Biochemist: The target is the sulfurtransferase-like selenium metabolism protein YedF from Eubacteriales.

Target sequence: MASLADKMLILKGERMGEGDLELGHKMMRGFLKMLSKQSIKPKSIFFLGDSVRLATKNSQVLEFLQQIQEDGVELLLCKAAVEWYQIEGEIAIGKVTSTGLWLERLGSLEVISL

Starting minibinder: GLSAEELEELLSDEDFEFSPEMFQFLFGHPDEFQEFVDRLQSLMEQFREAEDEEEKEEIAQEILQAMEEFDAEVEAYQEEQEAEAAASH

Computed backbone of the complex, before any changes:
């Protein structure tokens, strides 16, 4: 058993899994809702691909991410993804970050990807 | 078993409900967690594409089976964690 506090969570998309779009969004929302209630959380969450949309001002999970950040979790957004989707002006939470910073995290944390 | 009507009620909720145990399972067995997600997603696509009620009911039963199998894996993991904690004393 490894402590969750020693882990980095990587989110690869706005939806959980590949398949039904509605279920994928519901599962991601339900997952982040459950995470927001946990007493032990990962050290950081890194958002890759279109998961950066989860951190925008109209996101259905923004309230959960706000709680997660308040609890001390670093929310890190892939700069390349933010630029690709052209959403720099829509980011409401988290920090747009370079490859160097999250490589540092990869070197010090066990990684779980979704 | 799970009827097509019951499945649609689950989907009407804004959230898919995750238990804390399922969450902990992710961090111990991430590949198996991902396999469950992919399986459920594939079955849900089939459910929405099905044209008649008999086919929908068959797919709904497959979804229930997948969820029951995943629940069993989660329970086995929790039992392992409890046994490891007890052995470390």
């Amino acid at each position: 058993m490894a402590s969750l506090a020693d882990k980095m969570l990587i989110l690869k998309g706005e939806r959980m899994g590949e398949g039904d779009l509605e279920l994928g969004h519901k599962m991601m929302r339900g997952f982040l809702k459950m995470l927001s209630k946990q007493s032990i959380k990962p050290k950081s969450i890194f958002f890759l691909g279109d998961s950066v949309r989860l951190a925008t001002k109209n996101s259905q999970v923004l309230e959960f991410l706000q709680q997660i950040q308040e609890d001390g979790v670093e929310l890190l957004l892939c700069k390349a993804a933010v630029e690709w989707y052209q959403i720099e002006g829509e980011i409401a939470i988290g920090k747009v970050t370079s490859t160097g910073l999250w490589l540092e995290r990869l070197g010090s944390l066990e990684v779980i990807s979704l | 078993g799970l009827s097509a009507e019951e499945l649609e009620e689950l989907l009407s909720d804004e959230d898919f409900e995750f238990s804390p145990e399922m969450f902990q399972f992710l961090f111990g067995h991430p590949d198996e967690f991902q396999e469950f997600v992919d399986r459920l997603q594939s079955l849900m696509e089939q459910f929405r594409e099905a044209e008649d009620e008999e086919e929908k009911e068959e797919i709904a039963q497959e979804i229930l089976q997948a969820m029951e199998e995943f629940d069993a894996e989660v329970e086995a993991y929790q039992e392992e964690q409890e046994a490891e904690a007890a052995a470390s004393h």

Structural biologist: Every structure and outcome here comes from computer prediction, not measurement.

Biochemist: Binder Gln41 hydrogen-bonds to the backbone of target Met16 and Asp20 and lies against Gly17, Glu18, Gly19 and Leu23. Does Q41Y raise, lower or preserve binding?

Structural biologist: It lowers predicted binding sharply. No reliable pose emerges, but an aromatic ring may be too bulky so near the target's backbone.

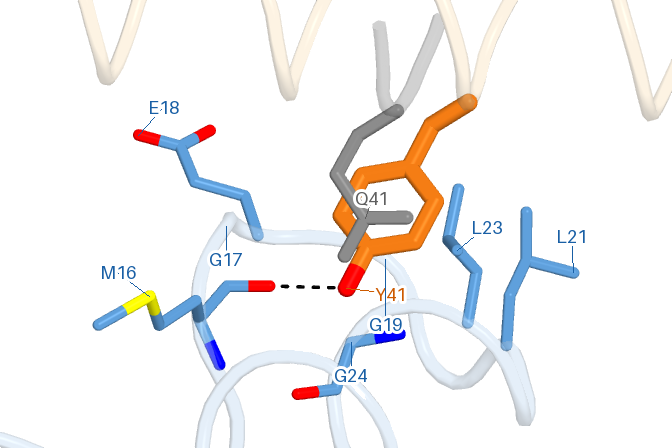
Q41Y near target Met16 to Gly19 and Leu23, with the old side chain gray, the new one orange and target residues blue. These views use one predicted model apiece and draw its polar contacts as dashes; a bond that most other predictions lack is treated as absent in the text.

Biochemist: Binder Asp13 makes a backbone hydrogen bond with target Lys26, while Val37 rests on target Met16 and Met27. Do D13E and V37L improve affinity?

Structural biologist: No, predicted affinity drops. The placement is uncertain, and either change could be responsible.

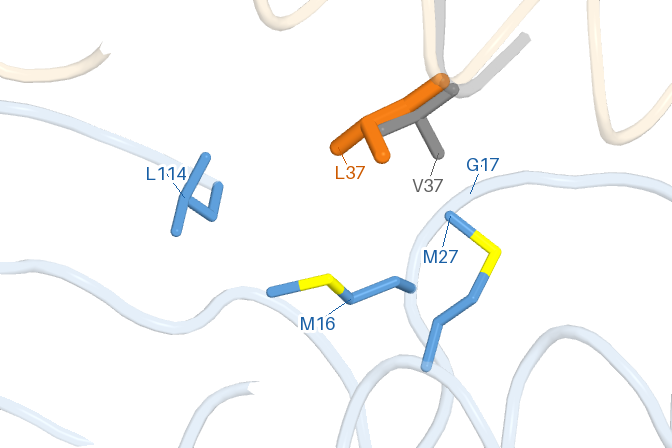
V37L beside target Met16 and Met27.

Biochemist: Binder Arg48 forms salt bridges with target Asp20 and Glu22. Could R48A boost binding?

Structural biologist: No, modelled binding falls steeply, leaving no trustworthy pose. Alanine presumably leaves that acidic pair without a positive partner.

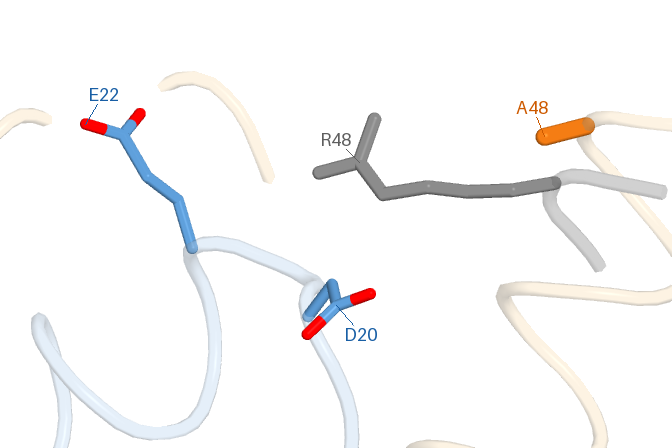
R48A with target Asp20 and Glu22.

Biochemist: What does D13E do alongside D38N? Binder Asp38 only grazes target Gly17 and Glu18.

Structural biologist: The pair preserves predicted binding. Glu13 keeps the backbone bond to target Lys26, and Asn38 stays peripheral. That makes V37L the likelier source of the earlier loss.

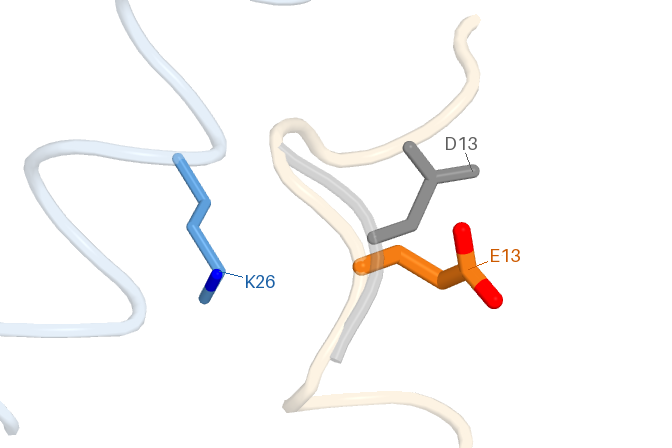
D13E beside target Lys26.

Biochemist: Binder Met44 lies against target Asp20 and Leu23. Is affinity better with M44L?

Structural biologist: No, computed affinity drops greatly. Without a dependable pose I can only infer that this spot suits methionine's slender, flexible chain better than a branched one.

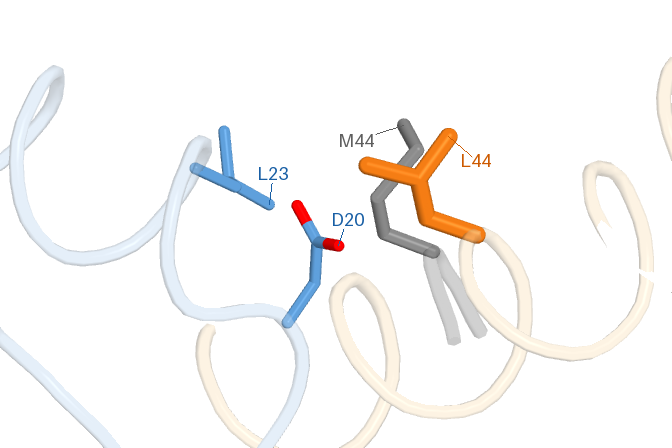
M44L with target Asp20 and Leu23.

Biochemist: Binder Phe33 contacts target Leu114, and Asp38 skims the target's loop. Could F33L with D38A strengthen binding?

Structural biologist: No, the pair is expected to weaken it. The binder cannot be placed with confidence, so the cause stays open.

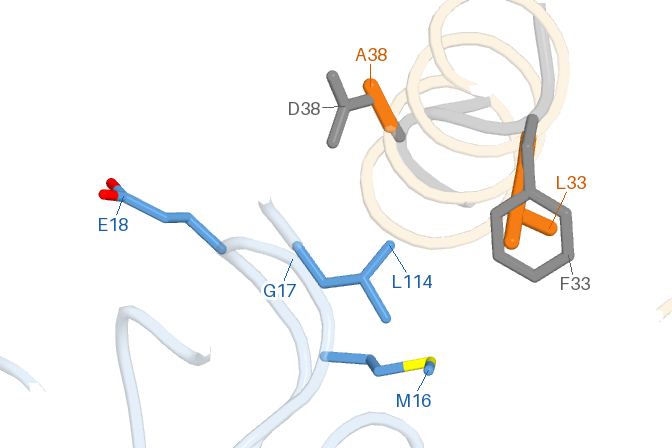
F33L and D38A near target Gly17, Glu18 and Leu114.

Biochemist: Binder Pro30 just brushes target Ile112. Which way does P30R move binding?

Structural biologist: Predicted binding stays about level. Arg30 meets target Ile112 and hydrogen-bonds to the Ser113 backbone, but approaches the likewise positive Lys12. Binder Val37 and Leu40 also lose target Met27, so gains and losses may cancel.

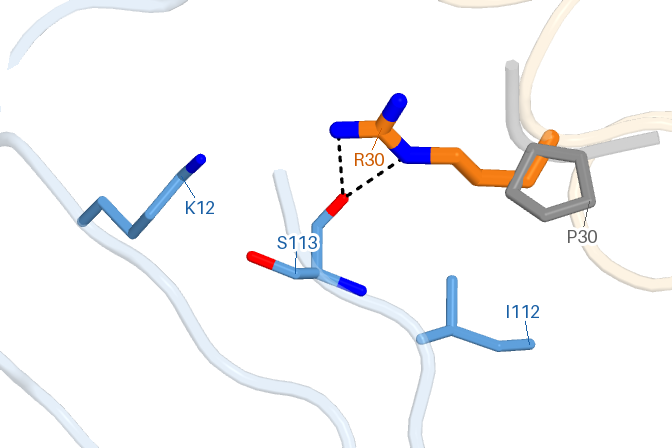
P30R among target Lys12, Ile112 and Ser113.

Biochemist: Do D13E and F33L together improve affinity, given the old residues' contacts with target Lys26 and Leu114, respectively?

Structural biologist: No, modelled affinity declines. Glu13 keeps its bond, but Leu33 hardly reaches target Leu114, and binder Leu26 loses that contact too. Since D13E was tolerated earlier, the missing ring is the likelier cause.

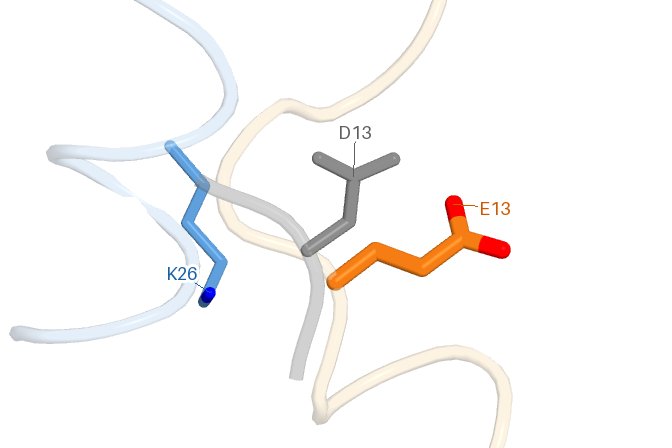
D13E next to target Lys26.

Biochemist: Binder Asp15 pairs with target Arg29 and Lys33, and Met44 covers target Asp20 and Leu23. Could D15W plus M44Y boost binding?

Structural biologist: No, they reduce predicted binding, and the pose is unresolved. Tryptophan cannot form those salt bridges, and tyrosine may crowd its site, but I cannot separate the effects.

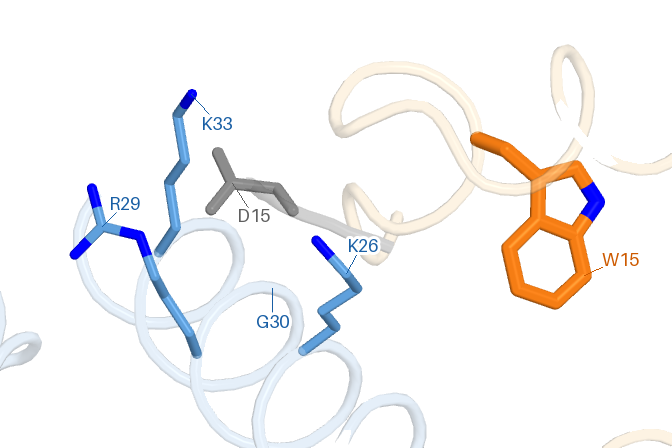
D15W near target Arg29 and Lys33, with the mutant laid onto the earlier design's pose.

Biochemist: Binder Phe27 sits against target Leu4, Lys7 and Ile112. What happens when F27Y joins M44L, at the contact with target Asp20 and Leu23?

Structural biologist: Computed binding falls sharply, with no convincing pose. M44L did that alone, so this says little about tyrosine.

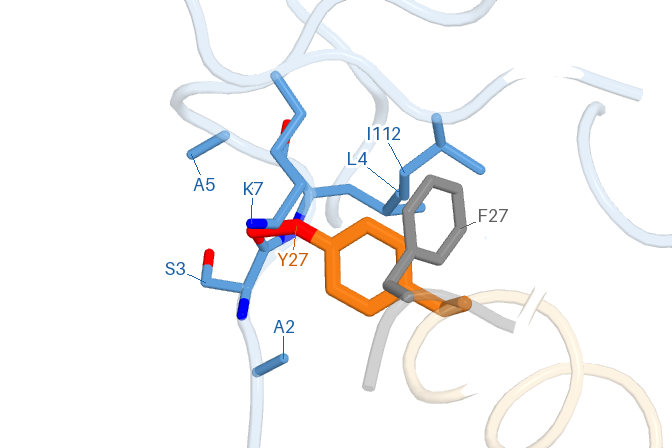
F27Y near target Leu4, Lys7 and Ile112.

Biochemist: Does F27L at that same patch improve affinity when paired with Q81M? Binder Gln81 scarcely meets target Met1.

Structural biologist: No, predicted affinity drops. Met81 now rests on target Met1, but Leu27 keeps only target Leu4, and binder Pro20 loses target Met34. Leucine may cover the patch poorly, though neither change is isolated.

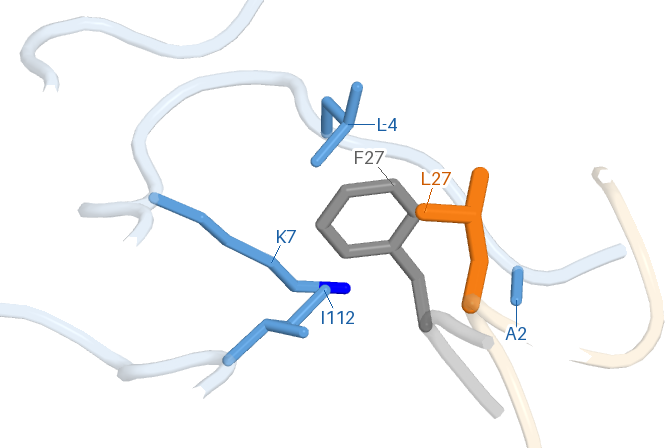
F27L with target Leu4, Lys7 and Ile112.

Biochemist: Could F27I, again replacing the ring beside target Leu4 and Ile112, boost binding together with D38N at the edge of the target's loop?

Structural biologist: Yes, predicted binding rises, and this mutant becomes the baseline. Ile27 retains target Leu4 and Ile112 and adds Ala2 and Ser3, while Asn38 remains marginal. Isoleucine's shape may fit better than leucine's, but other contacts shift too, and neither change appears alone.

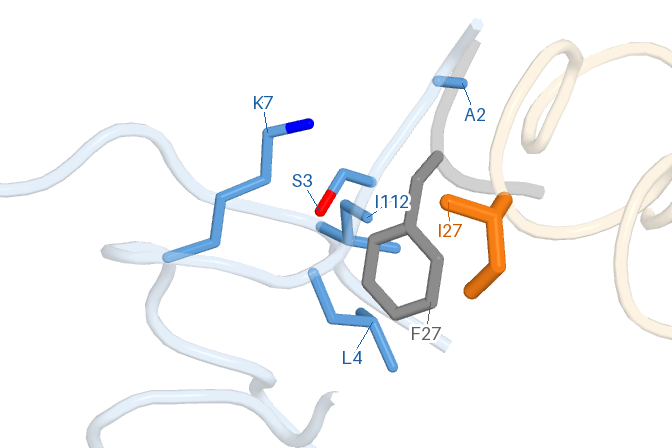
F27I among target Ala2, Ser3, Leu4 and Ile112.

Biochemist: In this baseline, Val37 touches target Met16 and Met27, and Asn38 grazes target Gly17 and Glu18. Do V37E and N38K raise, lower or preserve binding?

Structural biologist: They lower it in the prediction. Glu37 keeps both methionines and hydrogen-bonds to the target's Gly17 backbone, while Lys38 finds no steady partner. Placing a charge against nonpolar side chains may cost more than the bond returns, though lysine could share the blame.

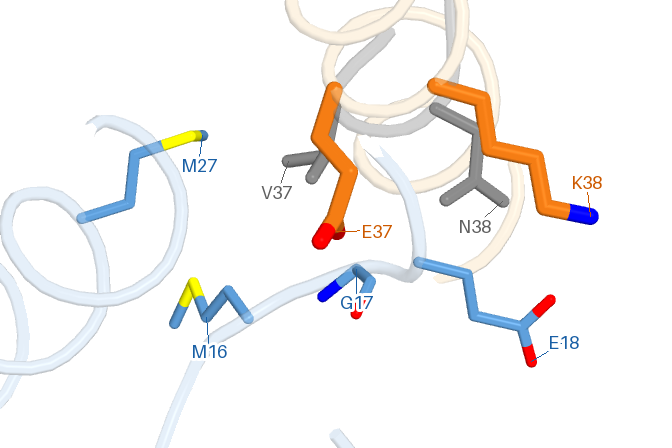
V37E and N38K near target Met16, Gly17, Glu18 and Met27.

Biochemist: Binder Phe18 nestles against target Met27, Gly30, Phe31 and Met34. Does F18Y improve affinity?

Structural biologist: Yes, modelled affinity improves, so Tyr18 enters the baseline. It keeps those contacts and adds a hydrogen bond to the target's Met27 backbone. The hydroxyl probably supplies a polar anchor without sacrificing the ring's fit.

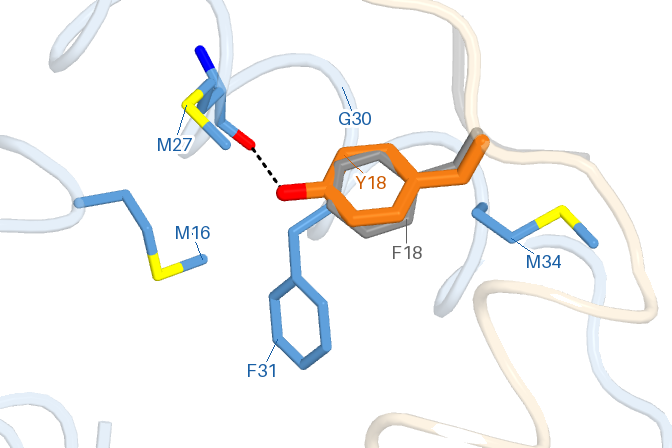
F18Y against target Met27, Gly30, Phe31 and Met34.

Biochemist: Binder Pro20 leans on target Met34. Could P20Q boost binding?

Structural biologist: No, predicted binding holds about steady, and proline stays. Gln20 trades that contact for a hydrogen bond to target Gln38, apparently an even exchange.

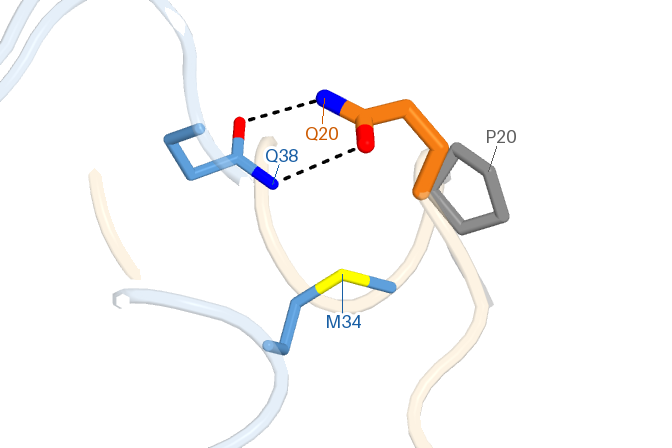
P20Q with target Met34 and Gln38.

Biochemist: Binder Gln41 now hydrogen-bonds to the backbone of target Met16, Glu18 and Gly19, while Glu45 lightly touches target Gly19 and Asp20. What do Q41T and E45Q do?

Structural biologist: They raise computed binding, and both are kept. Thr41 bonds to the target's Gly19 backbone, contacts Leu23 and makes a backbone-to-backbone bond with Asp20. Gln45 settles against target Gly19 and Asp20. A smaller side chain and one less negative charge may let the helix sit more snugly on this acidic loop, although credit belongs to the pair.

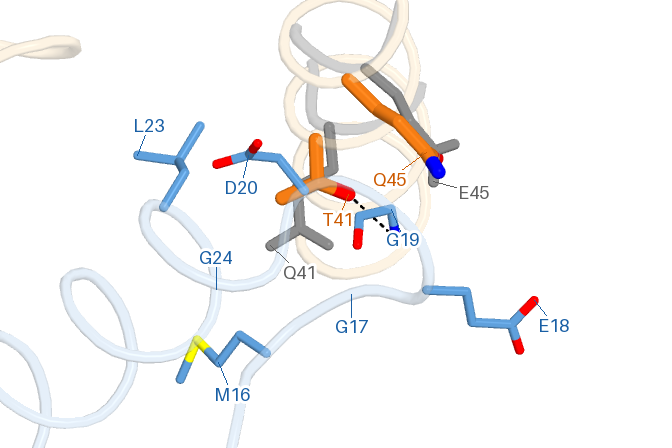
Q41T and E45Q near target Gly19, Asp20 and Leu23.

Biochemist: Which design is best overall?

Structural biologist: That mutant, carrying F18Y, F27I, D38N, Q41T and E45Q. Its interface is confidently modelled, and its predicted binding is far better than the starting design's.

Final sequence: GLSAEELEELLSDEDFEYSPEMFQFLIGHPDEFQEFVNRLTSLMQQFREAEDEEEKEEIAQEILQAMEEFDAEVEAYQEEQEAEAAASH

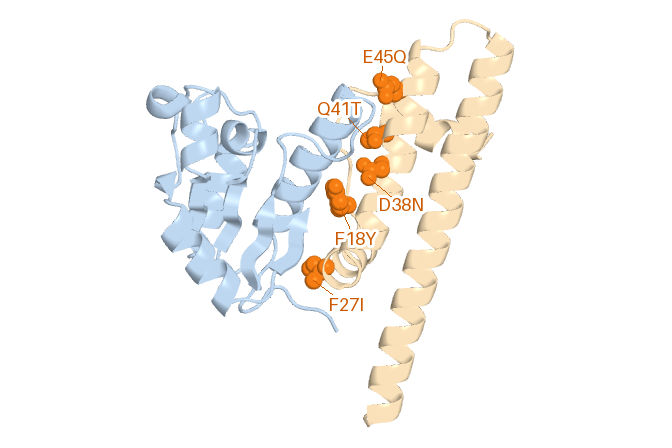
The whole final complex, with the target pale blue, the binder pale orange and side chains that differ from the start as orange spheres.

Biochemist: What does this target want from a binder?

Structural biologist: The predictions favor a nonpolar core with polar anchors. Binder Phe16, Tyr18 and Phe23 cover the target helix from Lys26 to Leu35, with tyrosine adding a hydrogen bond. Binder Ile27 fits target Leu4 and Ile112, and Val37 and Leu40 meet target Met27.

At the target's acidic loop, they favor small, polar Thr41 together with neutral Gln45, flexible Met44, and positive Arg48 facing target Asp20 and Glu22. Elsewhere, binder Asp15 complements target Arg29 and Lys33.

They argue most clearly against tyrosine at binder position 41, leucine at 44 and losing Arg48. Paired changes also caution against shrinking Phe33, enlarging or charging Val37, and putting leucine at 27. A new hydrogen bond may bring no predicted gain when it costs nonpolar contact.